Biochemist: This site on the beta-lactamase hydrolase-like protein from Hyphomicrobium is mostly loops, with a tryptophan and aliphatic side chains among charges of both signs. How does a helical minibinder cover the greasy parts while satisfying their polar neighbours?

The target is: MHPIRPISDSVAISGWLDEEDFAEVKSLGFDKVINFRPDNEARDQIPSTEAEAAAHRSGLDYVQIPVTRQDLFKDDVVDLAAKEFASGGRTLAYCASGQRAAIVWAAATARSHPVDEVLSTVGAGGFDLRLIRDDLEAQAHRGEG

The 75-residue starting binder is: DHRRALEYFLYEMRDDFELIYDKFMEKVRLLIRSRDREVFRRAAEEIREILEYFRENLRFYYEELREILERMARQ

Predicted structure:
């Protein structure tokens, strides 16, 4: 299983999961998985339906929020992600490398937290997202409005 | 497994390079299209910052990839 990167008390991020990884995710104390990968991104990728079945067999809740690089800051993506991150329990979020999951978490969190704090938090988790500061500032203005 | 670790590392590197390229081109377009001296100056400054970020990012991936490949060669 790829490295799990804690971001907050309730959220951690990783690269992709294979079918056998879901049992390990449960054993680590997670309650929920968010899959940010669209189906068919890679040749050997398990489809979301198989990931969901593996998650449920392991006692994990599961949701897929498919996101591409072009969709990262769309309102419907960020709104849904914010809702799913805020639901109770410990959440593991993944995509291929974890970067998209980190960006979407940062976008959702910037609506209610200062952008400098958000960047520092994801940076401590291993995601240097300084290049998207302007995008996060735009999200912060949405939270004000 | 080293092959799986290499595959993950390559996804990380590709994602970072793509983010860097997208932001770089965003600022280059501002530079080329600008009629405002202040917008031009700010875009040029931001391009320099992005290139410095890229240099640091590339050095990190070079060192990590070199270490991975050396370990694989010992097996």
């Amino acid at each position: 299983m790829h490295p799990i990167r804690p971001i907050s008390d309730s959220v951690a991020i990783s690269g992709w999961l294979d079918e056998e990884d879901f049992a390990e995710v449960k054993s680590l104390g997670f309650d929920k998985v968010i899959n940010f990968r669209p189906d068919n991104e890679a040749r050997d990728q398990i489809p979301s339906t198989e990931a969901e079945a593996a998650a449920h067999r392991s006692g994990l809740d599961y949701v897929q929020i498919p996101v591409t690089r072009q969709d990262l800051f769309k309102d419907d993506v960020v709104d849904l992600a914010a809702k799913e991150f805020a639901s109770g329990g410990r959440t593991l979020a993944y995509c291929a490398s974890g970067q998209r999951a980190a960006i979407v978490w940062a976008a959702a969190t910037a609506r209610s937290h200062p952008v400098d704090e958000v960047l520092s938090t994801v940076g401590a988790g291993g995601f240097d997202l300084r290049l998207i500061r302007d995008d996060l500032e735009a999200q912060a203005h949405r939270g004000e409005g | 497994d080293h092959r799986r670790a290499l595959e993950y590392f390559l996804y990380e590197m590709r994602d970072d390079f793509e983010l860097i390229y997208d932001k770089f081109m965003e600022k280059v377009r501002l530079l080329i299209r600008s009629r405002d001296r202040e917008v031009f100056r700010r875009a040029a400054e931001e391009i320099r910052e992005i290139l410095e970020y890229f240099r640091e990012n590339l050095r990190f991936y070079y060192e990590e990839l070199r270490e991975i490949l050396e370990r694989m060669a010992r097996q």

Structural biologist: The structures and binding effects we discuss are all predictions, not measurements. The binder's first helix supplies most of the interface, with help from the second. Each variant is compared with the working design, the best so far.

Biochemist: What does I20F do in the first helix?

Structural biologist: Predicted affinity is unchanged. Binder Ile20 rests against target Leu131, whereas phenylalanine only grazes it, so the extra bulk apparently adds no useful packing.

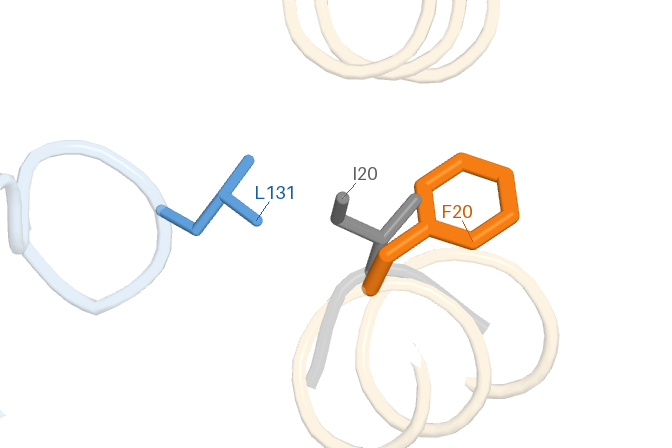
I20F beside target Leu131, with the old side chain gray, the new one orange and target residues blue. These views use one predicted model apiece and draw its polar contacts as dashes; a bond that most other predictions lack is treated as absent in the text.

Biochemist: And reversing a charge on that helix with E7R?

Structural biologist: It is predicted to be tolerated, without a gain. Both side chains lie against target Trp16. Arginine adds a salt bridge to target Asp44, which brings no evident benefit here.

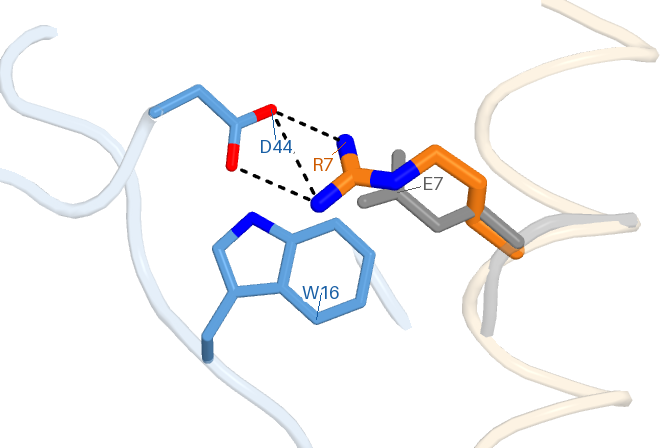
E7R with target Trp16 and Asp44.

Biochemist: What about E12I?

Structural biologist: Predicted binding stays level. Isoleucine keeps the glutamate's contact with target Ser97 but gives up its salt bridge to target Arg5, suggesting that this pair is dispensable.

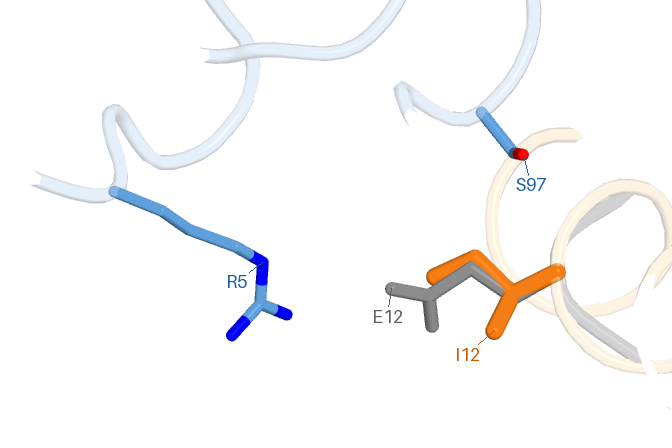
E12I with target Arg5 and Ser97.

Biochemist: How does an aromatic ring fare, with E7F?

Structural biologist: There is no predicted gain or loss. Phenylalanine meets target Trp16 as glutamate does, so a ring seems to offer nothing extra. The starting sequence remains the working design.

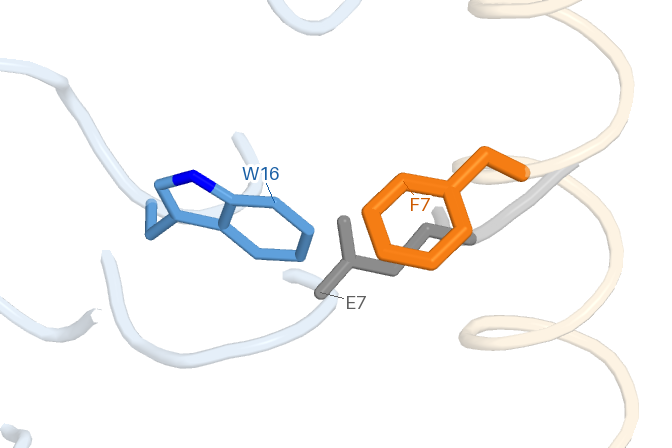
E7F beside target Trp16.

Biochemist: Suppose Y8S, I20F and K27H come together.

Structural biologist: The predicted loss is large, and the binder cannot be placed reliably. Binder Tyr8 normally touches target His2, Pro3, Gly15, Trp16 and Ser97, hydrogen-bonding to that serine's backbone, while binder Lys27 pairs with target Asp134. Losing the ring is a plausible cause, but it is not isolated.

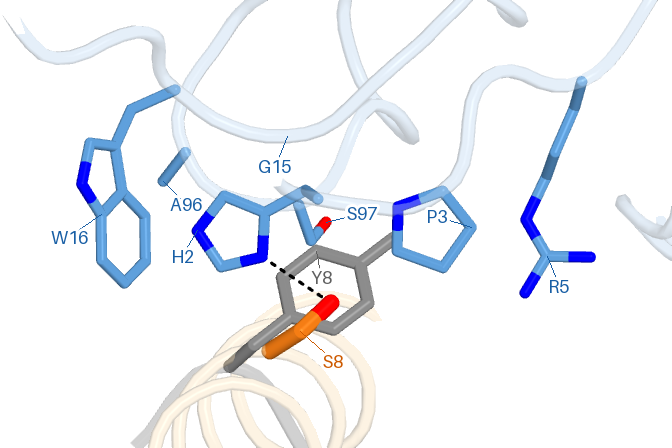
Y8S with target His2, Pro3, Trp16 and Ser97.

Biochemist: What happens with E12F and D15G?

Structural biologist: That variant is predicted to bind worse. Binder Phe12 trades a salt bridge for packing against target Arg5 and Phe127. Binder Gly15 makes a backbone hydrogen bond to target Gln99 but lacks the aspartate's bond to target Ser97. Glycine may also loosen the helix.

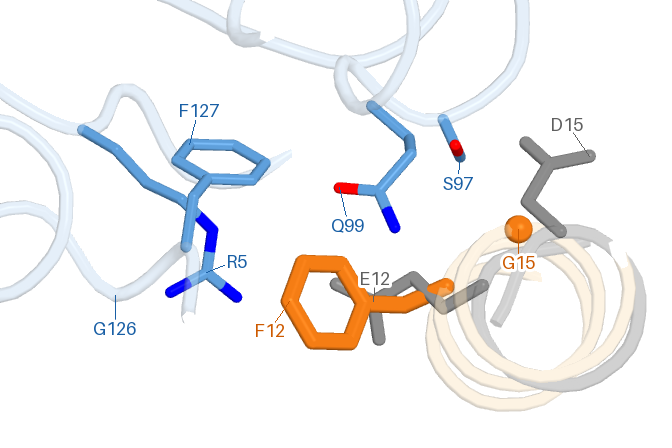
E12F and D15G with target Arg5, Ser97, Gln99 and Phe127.

Biochemist: And Y8D alone?

Structural biologist: Predicted affinity is lower. Aspartate hydrogen-bonds to target His2 and still meets Trp16, but loses target Pro3, Gly15 and Ser97. A short, charged group probably cannot replace the broad ring.

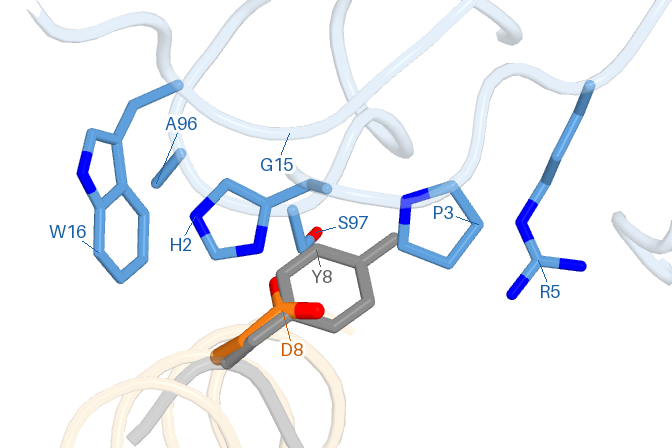
Y8D with target His2, Pro3, Gly15, Trp16 and Ser97.

Biochemist: What about R4G with Y11A, early in the first helix?

Structural biologist: The pair is predicted to be damaging. Binder Arg4's salt bridges to target Asp18 and Asp21 disappear. Where binder Tyr11 covers target Trp16 and Ala96, alanine hardly reaches the surface. Either loss could matter.

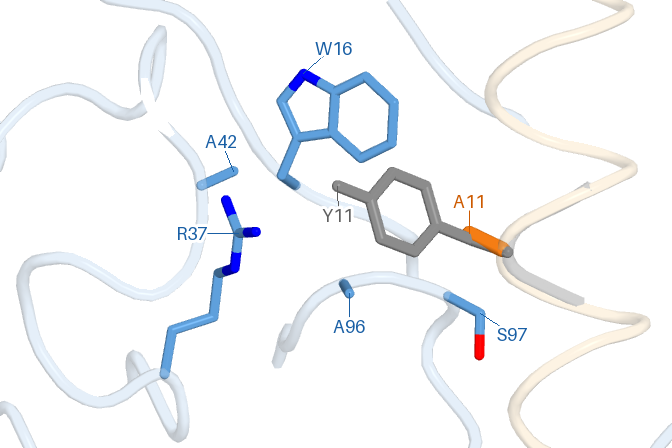
Y11A with target Trp16, Ala96 and Ser97.

Biochemist: Take one substitution in each helix, D15S and Y53F.

Structural biologist: This is a predicted gain, and both enter the working design. Binder Ser15 keeps the hydrogen bond to target Ser97 and adds a backbone one to target Gln99. Binder Phe53 loses the tyrosine's bond to the backbone of target Asp128 but still lies against target Asp128, Arg130 and Leu131. Binder Tyr8 also picks up target Met1. Neither substitution can be credited alone.

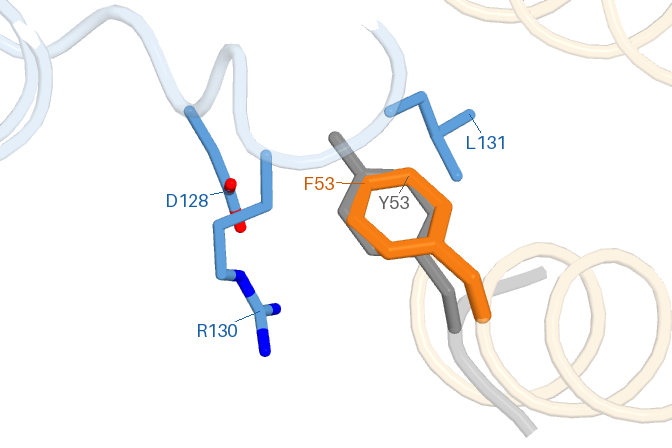
Y53F with target Asp128, Arg130 and Leu131.

Biochemist: How do Y8I and D22E fare?

Structural biologist: Predicted affinity is far lower, with no dependable bound arrangement. In the working design, Tyr8 contacts target Met1, His2 and Trp16, and binder Asp22 pairs with target Arg69. The result fits a need for the ring, although the longer acid may contribute.

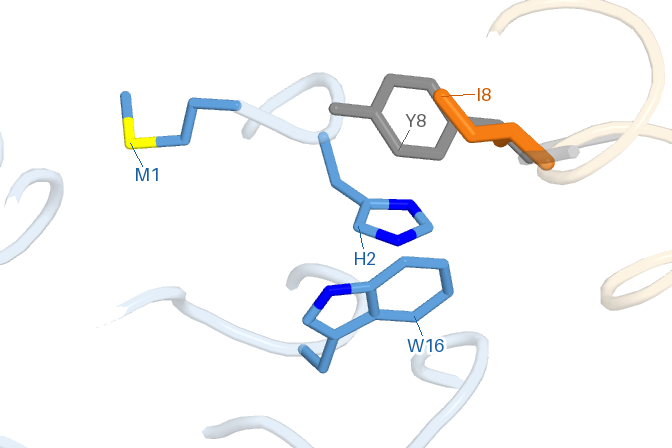
Y8I laid onto the earlier design's pose, with target Met1, His2 and Trp16.

Biochemist: And E7D with E18I?

Structural biologist: They give a predicted loss. The shorter binder Asp7 scarcely reaches target Trp16. Binder Ile18 touches target Arg69 but cannot pair with its charge, and binder Asp22 loses its bridge to that arginine too.

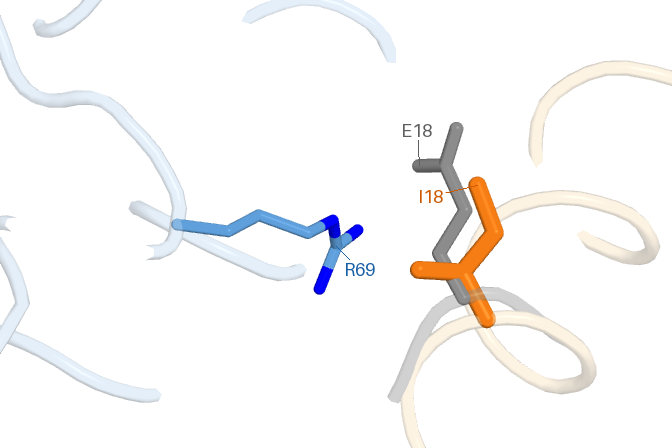
E18I beside target Arg69.

Biochemist: What does E7I do by itself?

Structural biologist: It is predicted to be severely damaging. No trustworthy placement emerges to show what becomes of the contact with target Trp16. Since phenylalanine is tolerated in the starting design, I suspect isoleucine's branching near the backbone more than its greasiness.

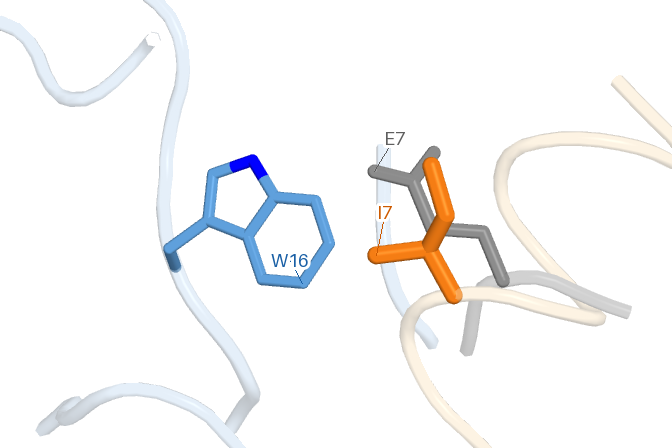
E7I beside target Trp16.

Biochemist: What about Y11S, E12M and L19I?

Structural biologist: This variant is predicted to bind much worse. Binder Ser11 only brushes target Trp16 and Ala96, and binder Glu7 loses that tryptophan as well. Binder Met12 exchanges the bridge to target Arg5 for contact with Ser97, while binder residue 19 moves from target Gln99 to Ile103. Uncovering the tryptophan may be part of the cost.

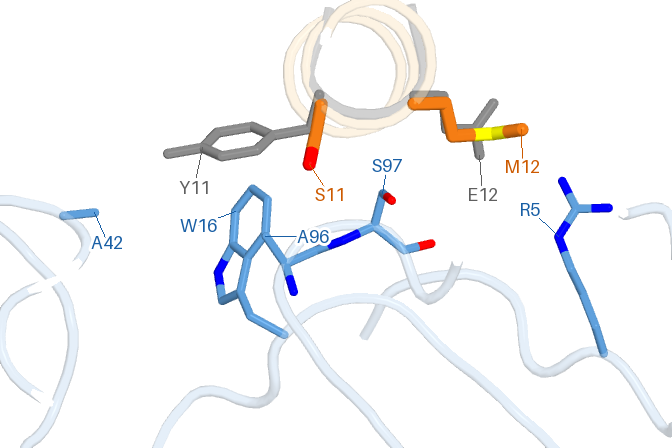
Y11S and E12M with target Arg5, Trp16, Ala96 and Ser97.

Biochemist: And R4S and E18A, plus E46D in the second helix?

Structural biologist: Predicted affinity is lower. Binder Ser4 loses the salt bridge to target Asp18, and binder Ala18 loses the one to target Arg69. Binder Asp46 still holds a negative charge near target Asp134, so attractions vanish while a likely repulsion stays.

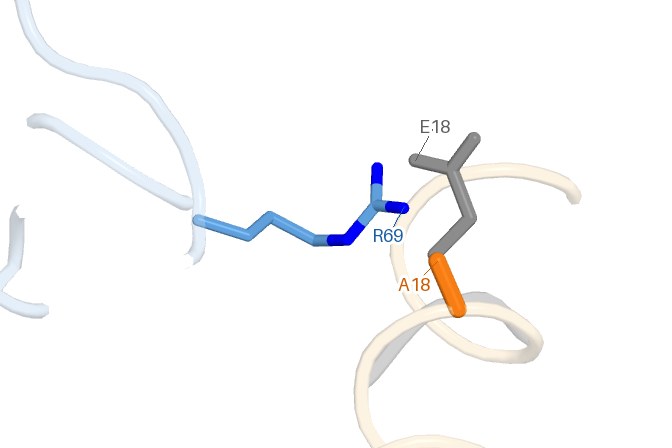
E18A beside target Arg69.

Biochemist: What if E18I accompanies E46M?

Structural biologist: A large predicted loss follows. Binder Ile18 again forfeits the bridge to target Arg69. Methionine removes the like charge near target Asp134 but makes little contact. These contacts do not explain the size of the drop.

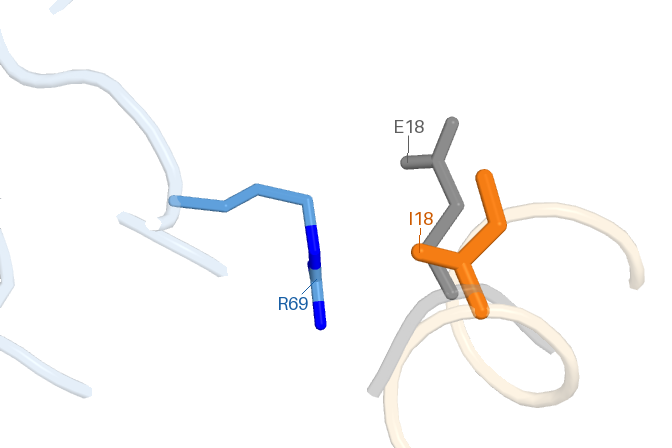
E18I with target Arg69.

Biochemist: How about D1N, E12Q and Y61H?

Structural biologist: Together they are predicted to be advantageous, and all join the working design. Binder Gln12 gives up the bridge to target Arg5, while binder residues 1, at the chain's tip, and 61, in the second helix, have no lasting target contact before or after. Binder Tyr8 regains target Pro3 but loses Met1, binder Lys23 regains target Ile132, and binder Glu7 now sits near target Asp44. The cause of the gain is unclear.

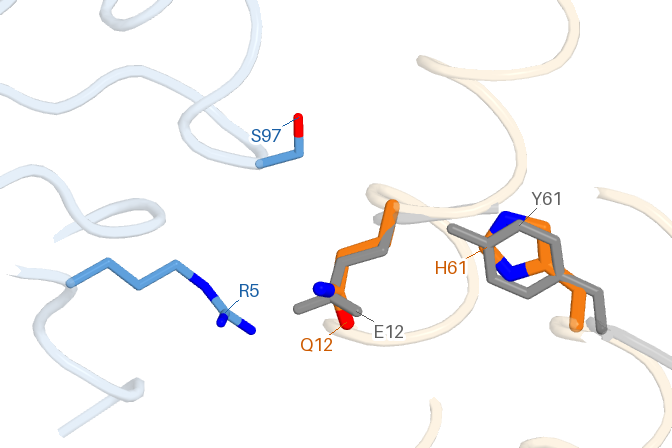
E12Q and Y61H, with target Arg5 and Ser97.

Biochemist: What does E7K do on that background?

Structural biologist: It is predicted to bind better and is carried forward. Lysine keeps the contact with target Trp16 and replaces a like-charge approach to target Asp44 with a salt bridge. Arginine makes that bridge in the starting design without benefit, so the gain may depend on having a repulsion to relieve, or on lysine itself.

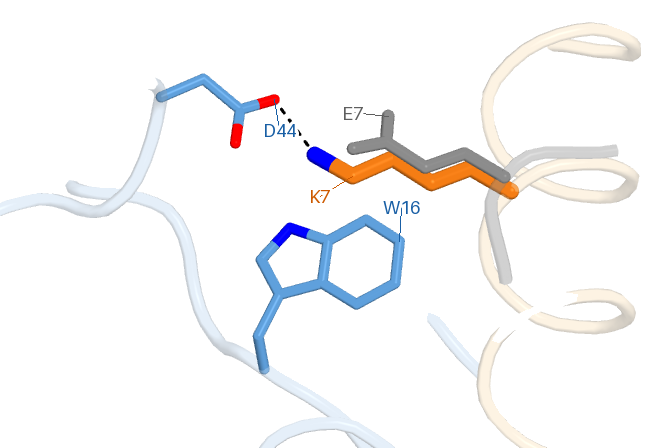
E7K with target Trp16 and Asp44.

Biochemist: And R4A, S15Q and K23R?

Structural biologist: Predicted affinity is much lower. Binder Gln15 lacks serine's hydrogen bonds to target Ser97 and Gln99. Binder Arg23 keeps the bridge to target Asp135 but loses lysine's packing against target Leu131 and Ile132. Binder Arg4 has little contact left to lose, so the other two substitutions are likelier causes.

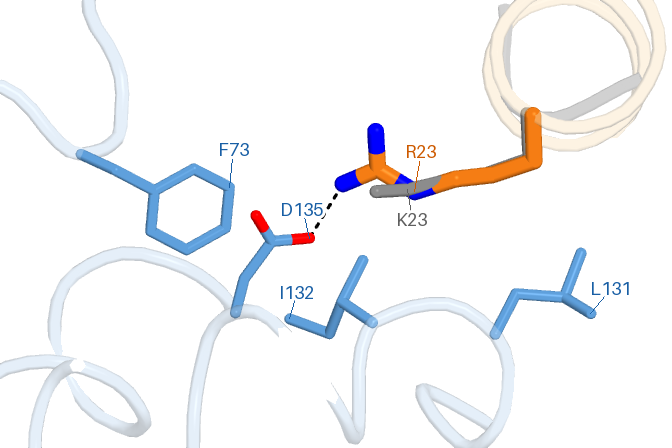
K23R with target Leu131, Ile132 and Asp135.

Biochemist: Which design comes out best overall?

Structural biologist: The one carrying D1N, E7K, E12Q, D15S, Y53F and Y61H. It is predicted to bind far better than the start, with a confidently modelled interface.

Its sequence is: NHRRALKYFLYQMRSDFELIYDKFMEKVRLLIRSRDREVFRRAAEEIREILEFFRENLRFHYEELREILERMARQ

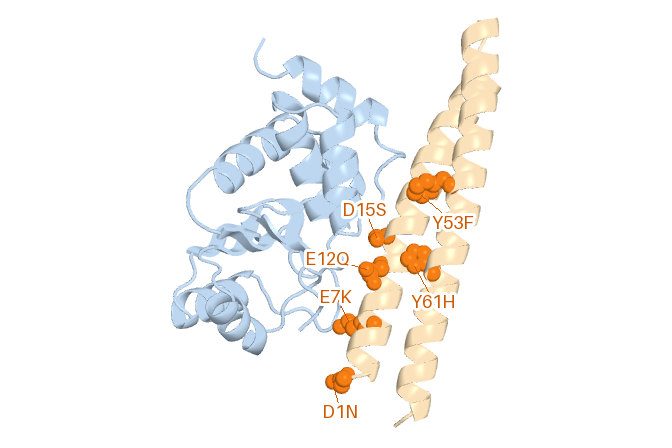
The final complex, with the target pale blue, the binder pale orange and side chains that differ from the start as orange spheres.

Biochemist: So what does this target want from a binder?

Structural biologist: The predictions favor binder Tyr8 and Tyr11 around target Trp16, with binder Lys7 reaching target Asp44. Mid-helix, they favor a small hydrogen-bonding residue, binder Ser15, beside target Ser97 and Gln99, and acids at binder positions 18 and 22 facing target Arg69. Binder Ile20, Lys23 and Phe53 cover target Leu131, with the lysine also pairing with target Asp135. Binder position 12 does not appear to need its charge.

They disfavor shrinking the binder's interface tyrosines at 8 and 11, isoleucine at 7, glycine or glutamine at 15, and removing the acid at 18. Of those warnings, only Y8D and E7I rest on single substitutions; the rest are inferred from combinations.